# Reading a nanobody interface on a phage terminase subunit

The binder covers a mostly helical surface of the P27 family phage terminase small subunit from Macrococcus, where tyrosines and aliphatic side chains mingle with charged ones. All structures and binding effects here are computed, not measured, and may be mistaken.

Target: MESIKHAYYGDIRAYLGDNYRESDEYIISLYMDTHALYVALKEQLKNEDIIIKDTDEHGQIRYKKNPLIKEVLKYSNLLVSLLNSLGMTPNKR

Starting nanobody: QVQLVESGGALVQPGGSLRLSCAASGFTVIDAFLRWYRQAPGKEREWVAGMLPLSDITSYEDSVKGRFTISRDDARNTVYLQMNSLKPEDTAVYYCNVYVNGDYWGQGTQVTVSS

Computed backbone of the complex, before any changes:
């Protein structure tokens, strides 16, 4: 069965080069799925306010950060962690 | 909407240098898979260089390695290709390409290396 390959699977394989191992396929797959979710969350955030008006239990109007901001940051950190799992994290330069 | 506009293509002598620019809008370049392709007359479009999202990780086609450098300016939302030690075989239309939620292509910029 041919697996569904994302448009950038080849980009990841180009960076791995001779370091590629079949065991990397799970991490590559997870990276691709995580990037798709990350992009979708950022697109959702574009359609929402960064600061959300909220009313507390006393009827006072409050302003808070959109909770999607935290989710976007979480997924960006996960993407960096997955690159590290492939041995691809940028070192100090 | 995603737009890519390349610039910087020129006629240069062998051994010369050029920097190509790709101004992006509709997405943030740090989030995307960034690539440069080129197409010489009568040949298929070929991959030249790439950069992974949220990183400075790059890769290059063997014939340009050591001579070309892909880079990204996050503040200007722009991708660059620095081309050094240019050869006649580098003559081509150069295309900026990104993958973010789909593939997007610029219109291309002509690089001609001739004495």
């Amino acid at each position: 069965m041919e697996s569904i390959k994302h448009a950038y699977y080849g980009d990841i394989r180009a960076y791995l080069g001779d370091n590629y191992r079949e065991s990397d396929e799970y991490i590559i797959s997870l990276y691709m799925d995580t990037h798709a979710l990350y992009v979708a969350l950022k697109e959702q955030l574009k359609n929402e306010d960064i600061i959300i008006k909220d009313t507390d239990e006393h009827g006072q109007i409050r302003y808070k950060k959109n909770p999607l901001i935290k989710e976007v940051l979480k997924y960006s950190n996960l993407l960096v962690s997955l690159l590290n799992s492939l041995g691809m994290t940028p070192n100090k330069r | 909407q995603v737009q890519l506009v390349e610039s910087g293509g020129a006629l240069v002598q062998p051994g010369g240098s050029l920097r190509l620019s790709c101004a992006a809008s509709g997405f943030t370049v740090i989030d995307a898979f960034l690539r440069w392709y080129r197409q010489a007359p009568g040949k298929e479009r070929e991959w030249v260089a790439g950069m992974l999202p949220l990183s400075d990780i790059t890769s290059y086609e063997d014939s340009v390695k050591g001579r070309f450098t892909i880079s990204r300016d996050d503040a200007r939302n722009t991708v660059y290709l620095q081309m050094n030690s240019l050869k006649p075989e580098d003559t081509a239309v150069y295309y900026c390409n990104v993958y973010v939620n789909g593939d997007y292509w610029g219109q291309g910029t002509q690089v001609t290396v001739s004495s």

Numbering runs sequentially along each chain, not by an antibody scheme. Substitutions are always in the binder, and each variant is compared with the parent, the best design so far.

## F33L and P53D

Problem: F33 in CDR1 rests against target Y8, D11, Y31 and H35, and P53 in CDR2 also touches target H35. Would F33L with P53D hurt predicted binding?

Solution: Yes, it is predicted to hurt badly. No reliable pose emerges. Shrinking the aromatic side chain and charging its neighbor may both disturb the fit around target H35.

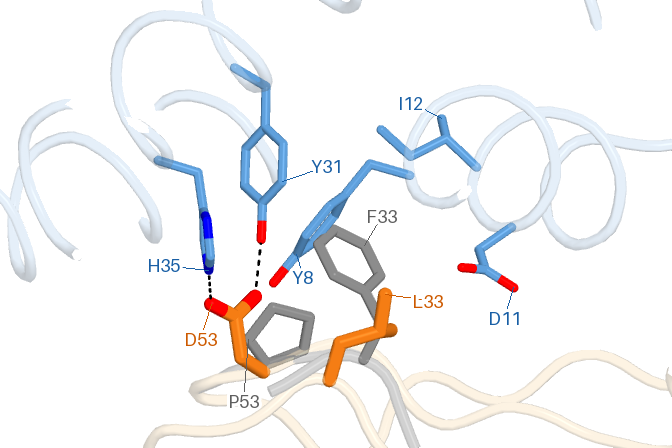
F33L and P53D near target Y8, D11, Y31 and H35, with old side chains gray, new ones orange and target residues blue. The close-ups each come from a single predicted structure, whose polar contacts are dashed; a bond that most other predictions lack is treated as absent in the text.

## D56Q and I57L

Problem: In CDR2, D56 forms a salt bridge with target R93, and I57 touches target Y15, L83 and M88. With D56Q and I57L as the only differences, would computed binding remain the same?

Solution: No, predicted binding increases, and this becomes the parent. Q56 has no steady partner, while L57 keeps target Y15 and M88. The salt bridge seems dispensable, but the contacts do not explain the gain.

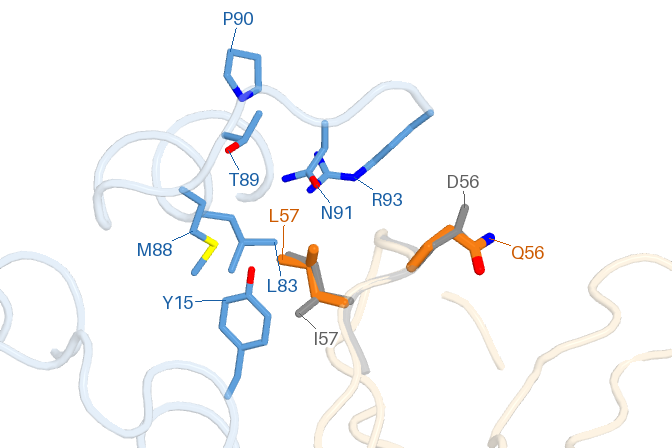
I57L and D56Q near target Y15, L83, M88 and R93.

## D31Y and L57I

Problem: D31 in CDR1 hydrogen-bonds to target H35 and Y38 and pairs with target K42; L57 touches target Y15 and M88. Would D31Y with L57I be predicted to bind weaker or stronger?

Solution: Much weaker by prediction, with no dependable pose. The starting design accommodates isoleucine at 57, so suspicion falls on losing the aspartate's charge.

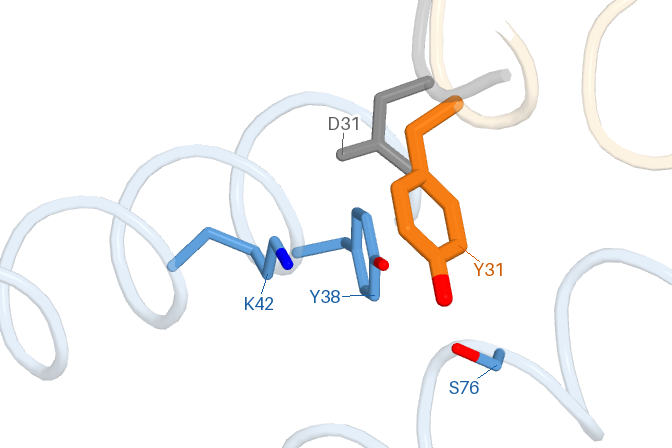
D31Y near target Y38, K42 and S76.

## T58I and S59F

Problem: In CDR2, T58 grazes target Y15 and S59 sits against target A14. Is it true that T58I with S59F leaves modelled binding unaffected?

Solution: No, predicted binding drops. F59 reaches target D11, A14 and Y15, but binder W47 loses target A14. I58 still only grazes, so the bulky ring may be crowding the interface.

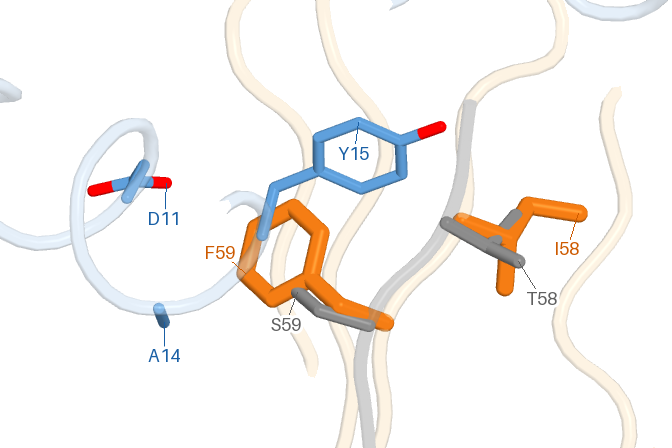
S59F and T58I near target D11, A14 and Y15.

## F33L, R35H, L57N and N101T

Problem: F33 and L57 pack as before. R35 bonds to the target A7 backbone and pairs with target D11, while N101 brushes target V39. Would F33L, R35H, L57N and N101T hurt?

Solution: Yes, severely by prediction, and no pose is convincing. Histidine is shorter than arginine and mostly neutral, so it probably cannot replace the salt bridge, though the other substitutions could share the blame.

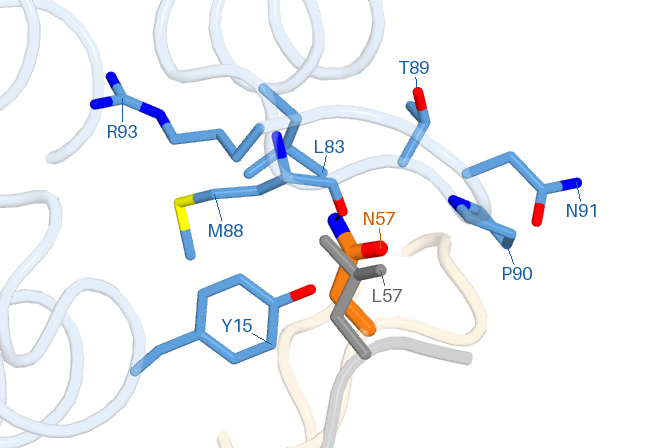
L57N near target Y15, L83 and M88.

## F27E, F33L, S59V and Y99L

Problem: F27 skims target K46, S59 meets target A14, and F33 and CDR3's Y99 both touch target Y8. Would predicted binding stay the same with F27E, F33L, S59V and Y99L?

Solution: No, it is expected to fall sharply, and the pose is uncertain. Removing both rings from around target Y8 is one plausible cause.

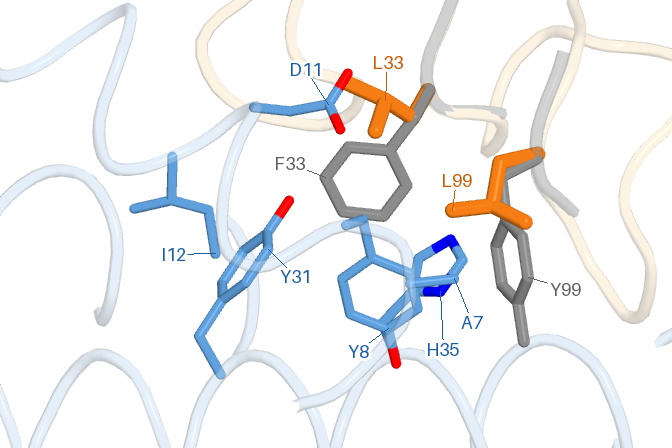
F33L and Y99L, laid onto the parent's pose, near target A7, Y8, Y31 and H35.

## F27Y and L57S

Problem: F27 hardly reaches target K46, while L57 lies on target Y15 and M88. Would F27Y with L57S be expected to bind weaker or stronger?

Solution: Weaker, as modelled. Y27 only brushes target V39 and K46, and S57 keeps target Y15 but loses M88. These small changes do not establish a cause.

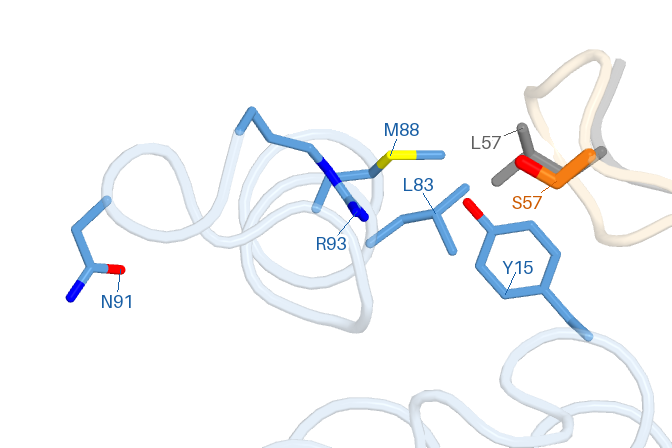
L57S near target Y15, L83 and M88.

## L52N and Y99L

Problem: L52 in CDR2 nestles against target D11, I12 and Y15, and Y99 against target A7 and Y8. Is computed binding unaffected by L52N with Y99L?

Solution: No, predicted binding drops steeply, leaving no trustworthy pose. A polar amide probably suits that largely hydrophobic patch poorly, and losing the tyrosine may add to the cost.

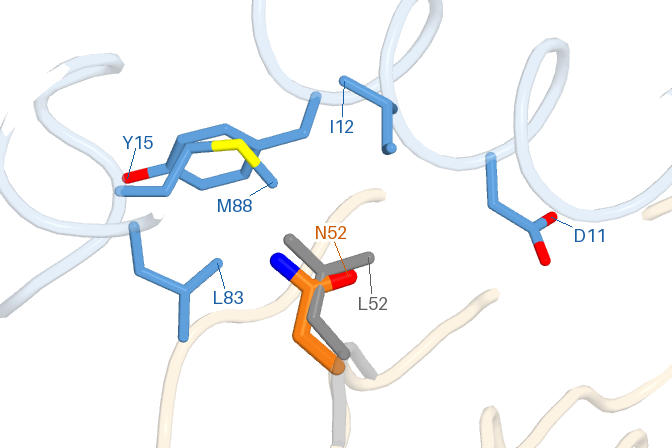
L52N near target D11, I12 and Y15.

## L57F and S59G

Problem: L57 contacts target Y15 and M88, and S59 contacts target A14. Would L57F with S59G hurt?

Solution: Yes, it is predicted to hurt greatly. F57 leaves target Y15 for L83, M88, T89 and P90, and G59 has no steady contact. Binder R35 and Y99 both lose target A7, suggesting that the disturbance spreads.

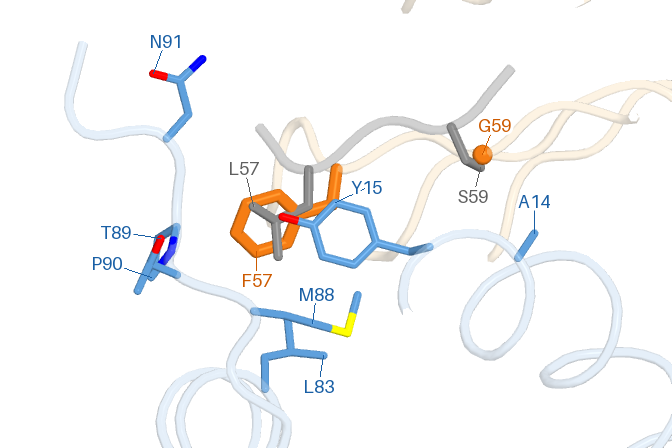
L57F and S59G near target A14, Y15, M88 and P90.

## G26A and L57H

Problem: The G26 backbone hydrogen-bonds to target K46, and L57 meets target Y15 and M88. Would modelled binding remain the same with G26A and L57H?

Solution: Yes, about the same by prediction, and the parent stays. A26 merely grazes target K46, while H57 touches target Y15 and L83. Neither the backbone bond nor the leucine appears essential.

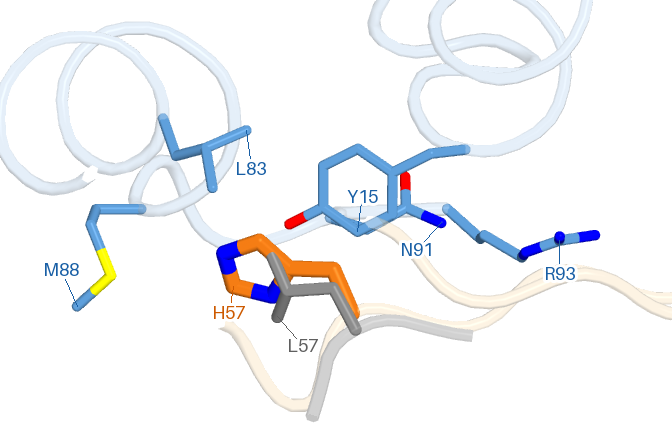
L57H near target Y15, L83 and M88.

## T28D and L57G

Problem: T28 in CDR1 just brushes target K42, and L57 still covers target Y15 and M88. Would T28D with L57G be predicted to bind weaker or stronger?

Solution: Stronger by prediction, and both substitutions carry forward. D28 forms salt bridges with target K42 and K46. G57 gives up most of its packing, while binder L52 trades target I12 for L83. Matching the lysines' charge plausibly drives the gain, though it is not isolated.

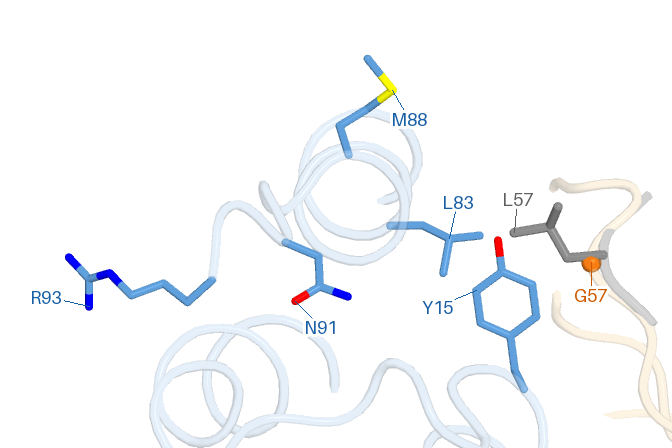
L57G near target Y15, L83 and M88.

## F27S and Y99D

Problem: F27 now has no steady contact, and Y99 lies against target A7 and Y8. Do F27S and Y99D leave computed binding unaffected?

Solution: No, predicted binding drops. S27 skims target K46, and D99 and binder N101 hydrogen-bond to target Y8. Those bonds may not repay the loss of aromatic surface.

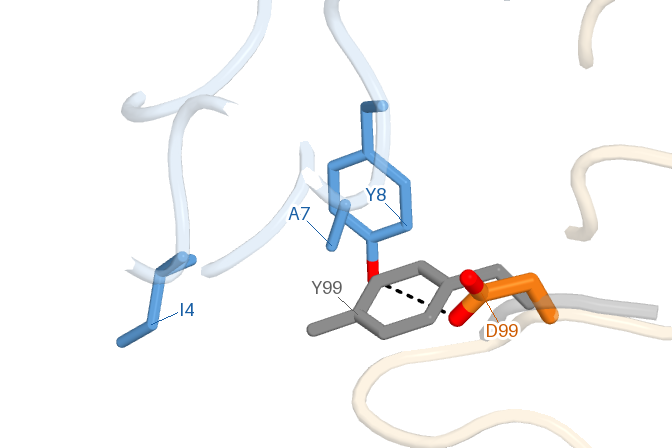
Y99D near target I4, A7 and Y8.

## F27E and L52Y

Problem: F27 lacks a partner, while L52 touches target D11, Y15 and L83. Would F27E with L52Y hurt?

Solution: Yes, heavily in the model. The binder adopts a different pose, with Y52 bonding to target E48 and touching P67, L68 and E71; E27 makes no steady contact. Tyrosine may be too large for the leucine's site.

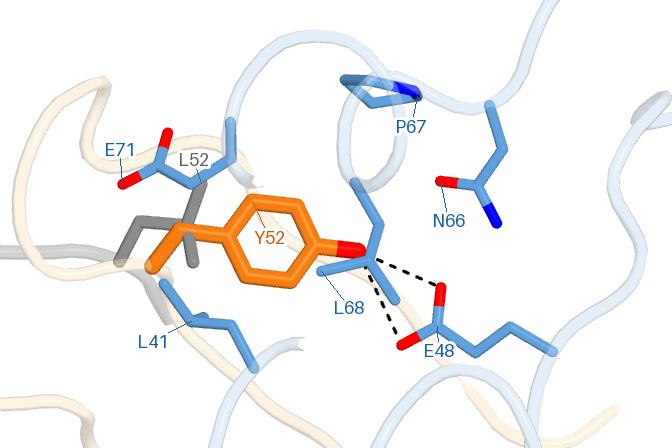
L52Y, with the parent laid onto the new pose, near target E48, P67, L68 and E71.

## D28T, L34I, Q56T and G57P

Problem: D28 pairs with target K42 and K46, L34 and Q56 lack steady contacts, and G57 grazes target Y15. Would modelled binding remain the same with D28T, L34I, Q56T and G57P?

Solution: No, a large decrease is predicted. P57 packs against target Y15 and M88, but T28, I34 and T56 hold nothing steadily. The lost salt bridges are a likely cause, and proline may also strain CDR2.

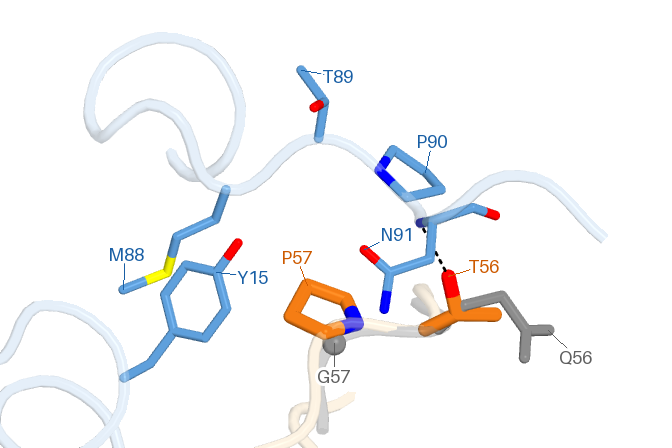
G57P and Q56T near target Y15, M88 and P90.

## D28E and S55P

Problem: D28 bridges target K42 and K46, and S55 barely reaches target L83. Would D28E with S55P be expected to bind weaker or stronger?

Solution: Far weaker, as computed. The pose shifts, with P55 on target Y15 and M88. E28 keeps only the bridge to target K46, binder D31 loses target Y38, and both acids approach target E43. Repulsion may contribute, whichever substitution starts the shift.

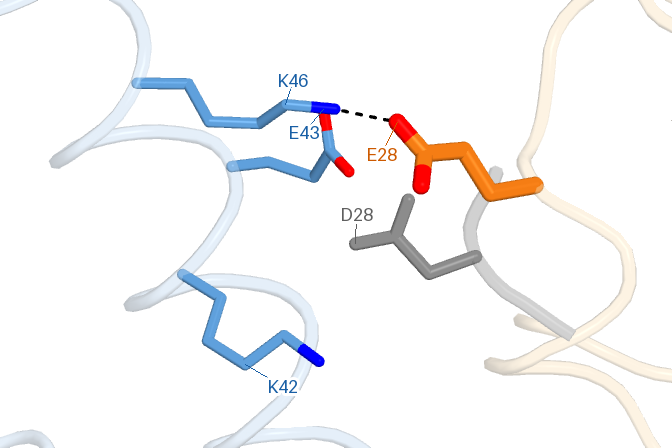
D28E near target K42, E43 and K46.

## L34I, N101S, G102D and D103E

Problem: N101 brushes target V39, while L34, G102 and D103 have no steady contacts. Is computed binding unaffected by L34I, N101S, G102D and D103E?

Solution: No, predicted binding rises, giving a new parent. E103 hydrogen-bonds to and packs against target Y8, while the other new residues make glancing contacts. Binder F33 gains target I12 and M32, and binder R35 gains target Y8. Glutamate's longer reach may help, but credit belongs to the group.

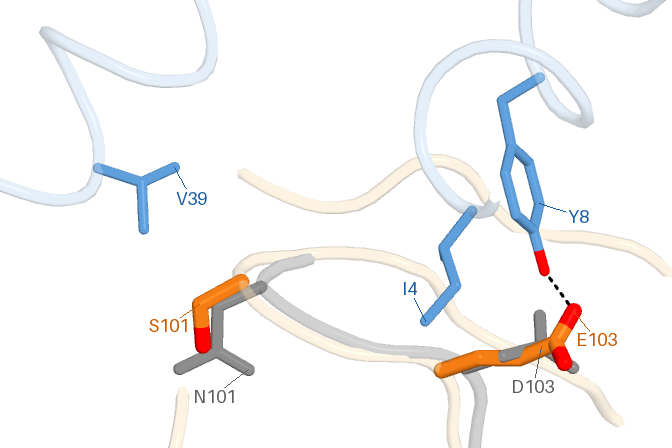
D103E and N101S near target I4, Y8 and V39.

## S55G and T58I

Problem: S55 skims target L83, and T58 skims target Y15. Would S55G with T58I hurt?

Solution: No, no real effect is predicted, so the parent stays. G55 loses touch and I58 still skims. Binder Q56 gains target Y31 and L83 as binder F33 loses target I12, perhaps an even trade.

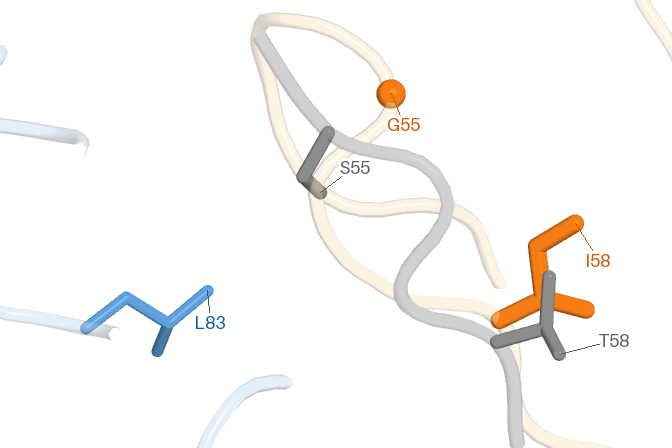
T58I and S55G near target L83.

## D31M and P53I

Problem: D31 bonds to target H35, Y38 and K42, and P53 rests on target H35. Would modelled binding remain the same with D31M and P53I?

Solution: No, it is predicted to decrease greatly. Both new residues still pack, but M31 loses the hydrogen bonds and salt bridge, and binder D28 also releases target K42. Hydrophobic contact seems a poor replacement for this polar network.

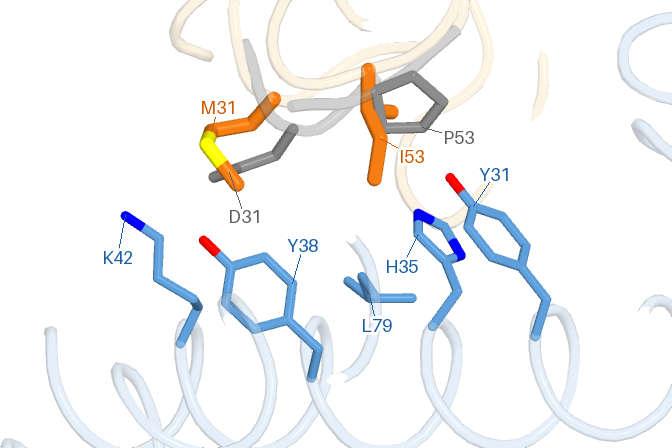
D31M and P53I near target H35, Y38 and K42.

## P53G, S59I, S101A and E103G

Problem: P53 touches target H35, S59 target A14, S101 lightly target M1 and V39, and E103 bonds to target Y8. Would the variant with P53G, S59I, S101A and E103G be predicted to bind weaker or stronger?

Solution: Much weaker by prediction, with no credible pose. Glycines could loosen CDR2 and remove the bond to target Y8, but the effects cannot be separated.

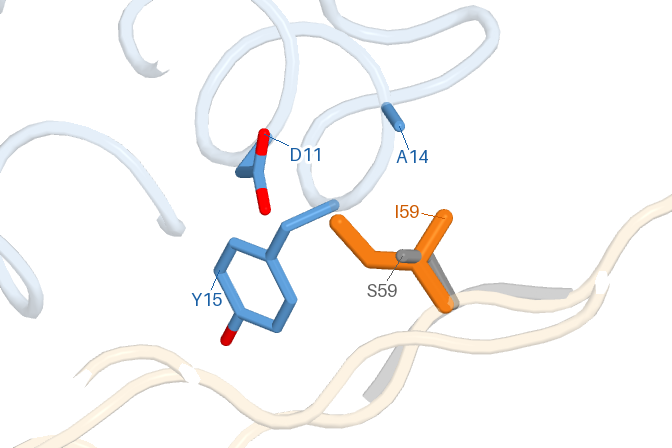
S59I, laid onto the parent's pose, near target D11, A14 and Y15.

## What this target wants

The best design carries T28D, L34I, D56Q, I57G, N101S, G102D and D103E. It is predicted to bind far better than the start, with a confidently modelled interface.

Final nanobody: QVQLVESGGALVQPGGSLRLSCAASGFDVIDAFIRWYRQAPGKEREWVAGMLPLSQGTSYEDSVKGRFTISRDDARNTVYLQMNSLKPEDTAVYYCNVYVSDEYWGQGTQVTVSS

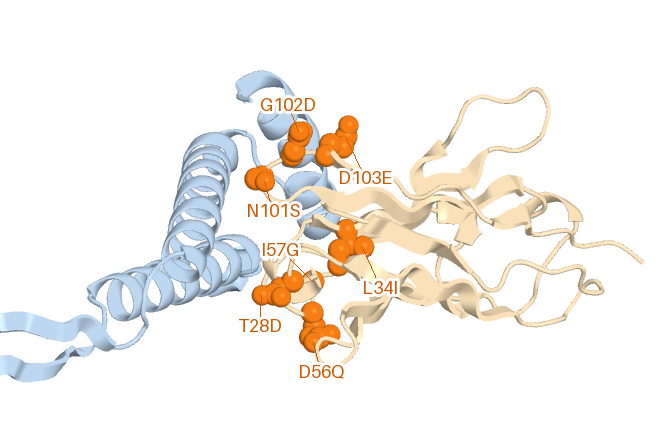
The final complex, target pale blue and binder pale orange, with side chains that differ from the start as orange spheres.

The predictions favor aspartates at binder 28 and 31 facing target K42, arginine at 35 for target D11, and glutamate at 103 for target Y8. They favor aromatic F33 and Y99 around that same tyrosine, leucine at 52 against target I12, Y15 and L83, proline at 53 against target H35, and serine at 59 beside target A14. Binder L54 and V100 also pack against the target but are never varied. Position 57 needs no large side chain.

Designs fare worse in prediction when they lose those rings or charges, lengthen the acid at 28 near target E43, make 52 polar or bulky, or replace P53 or S59. Because substitutions always come in groups, these preferences remain inferences.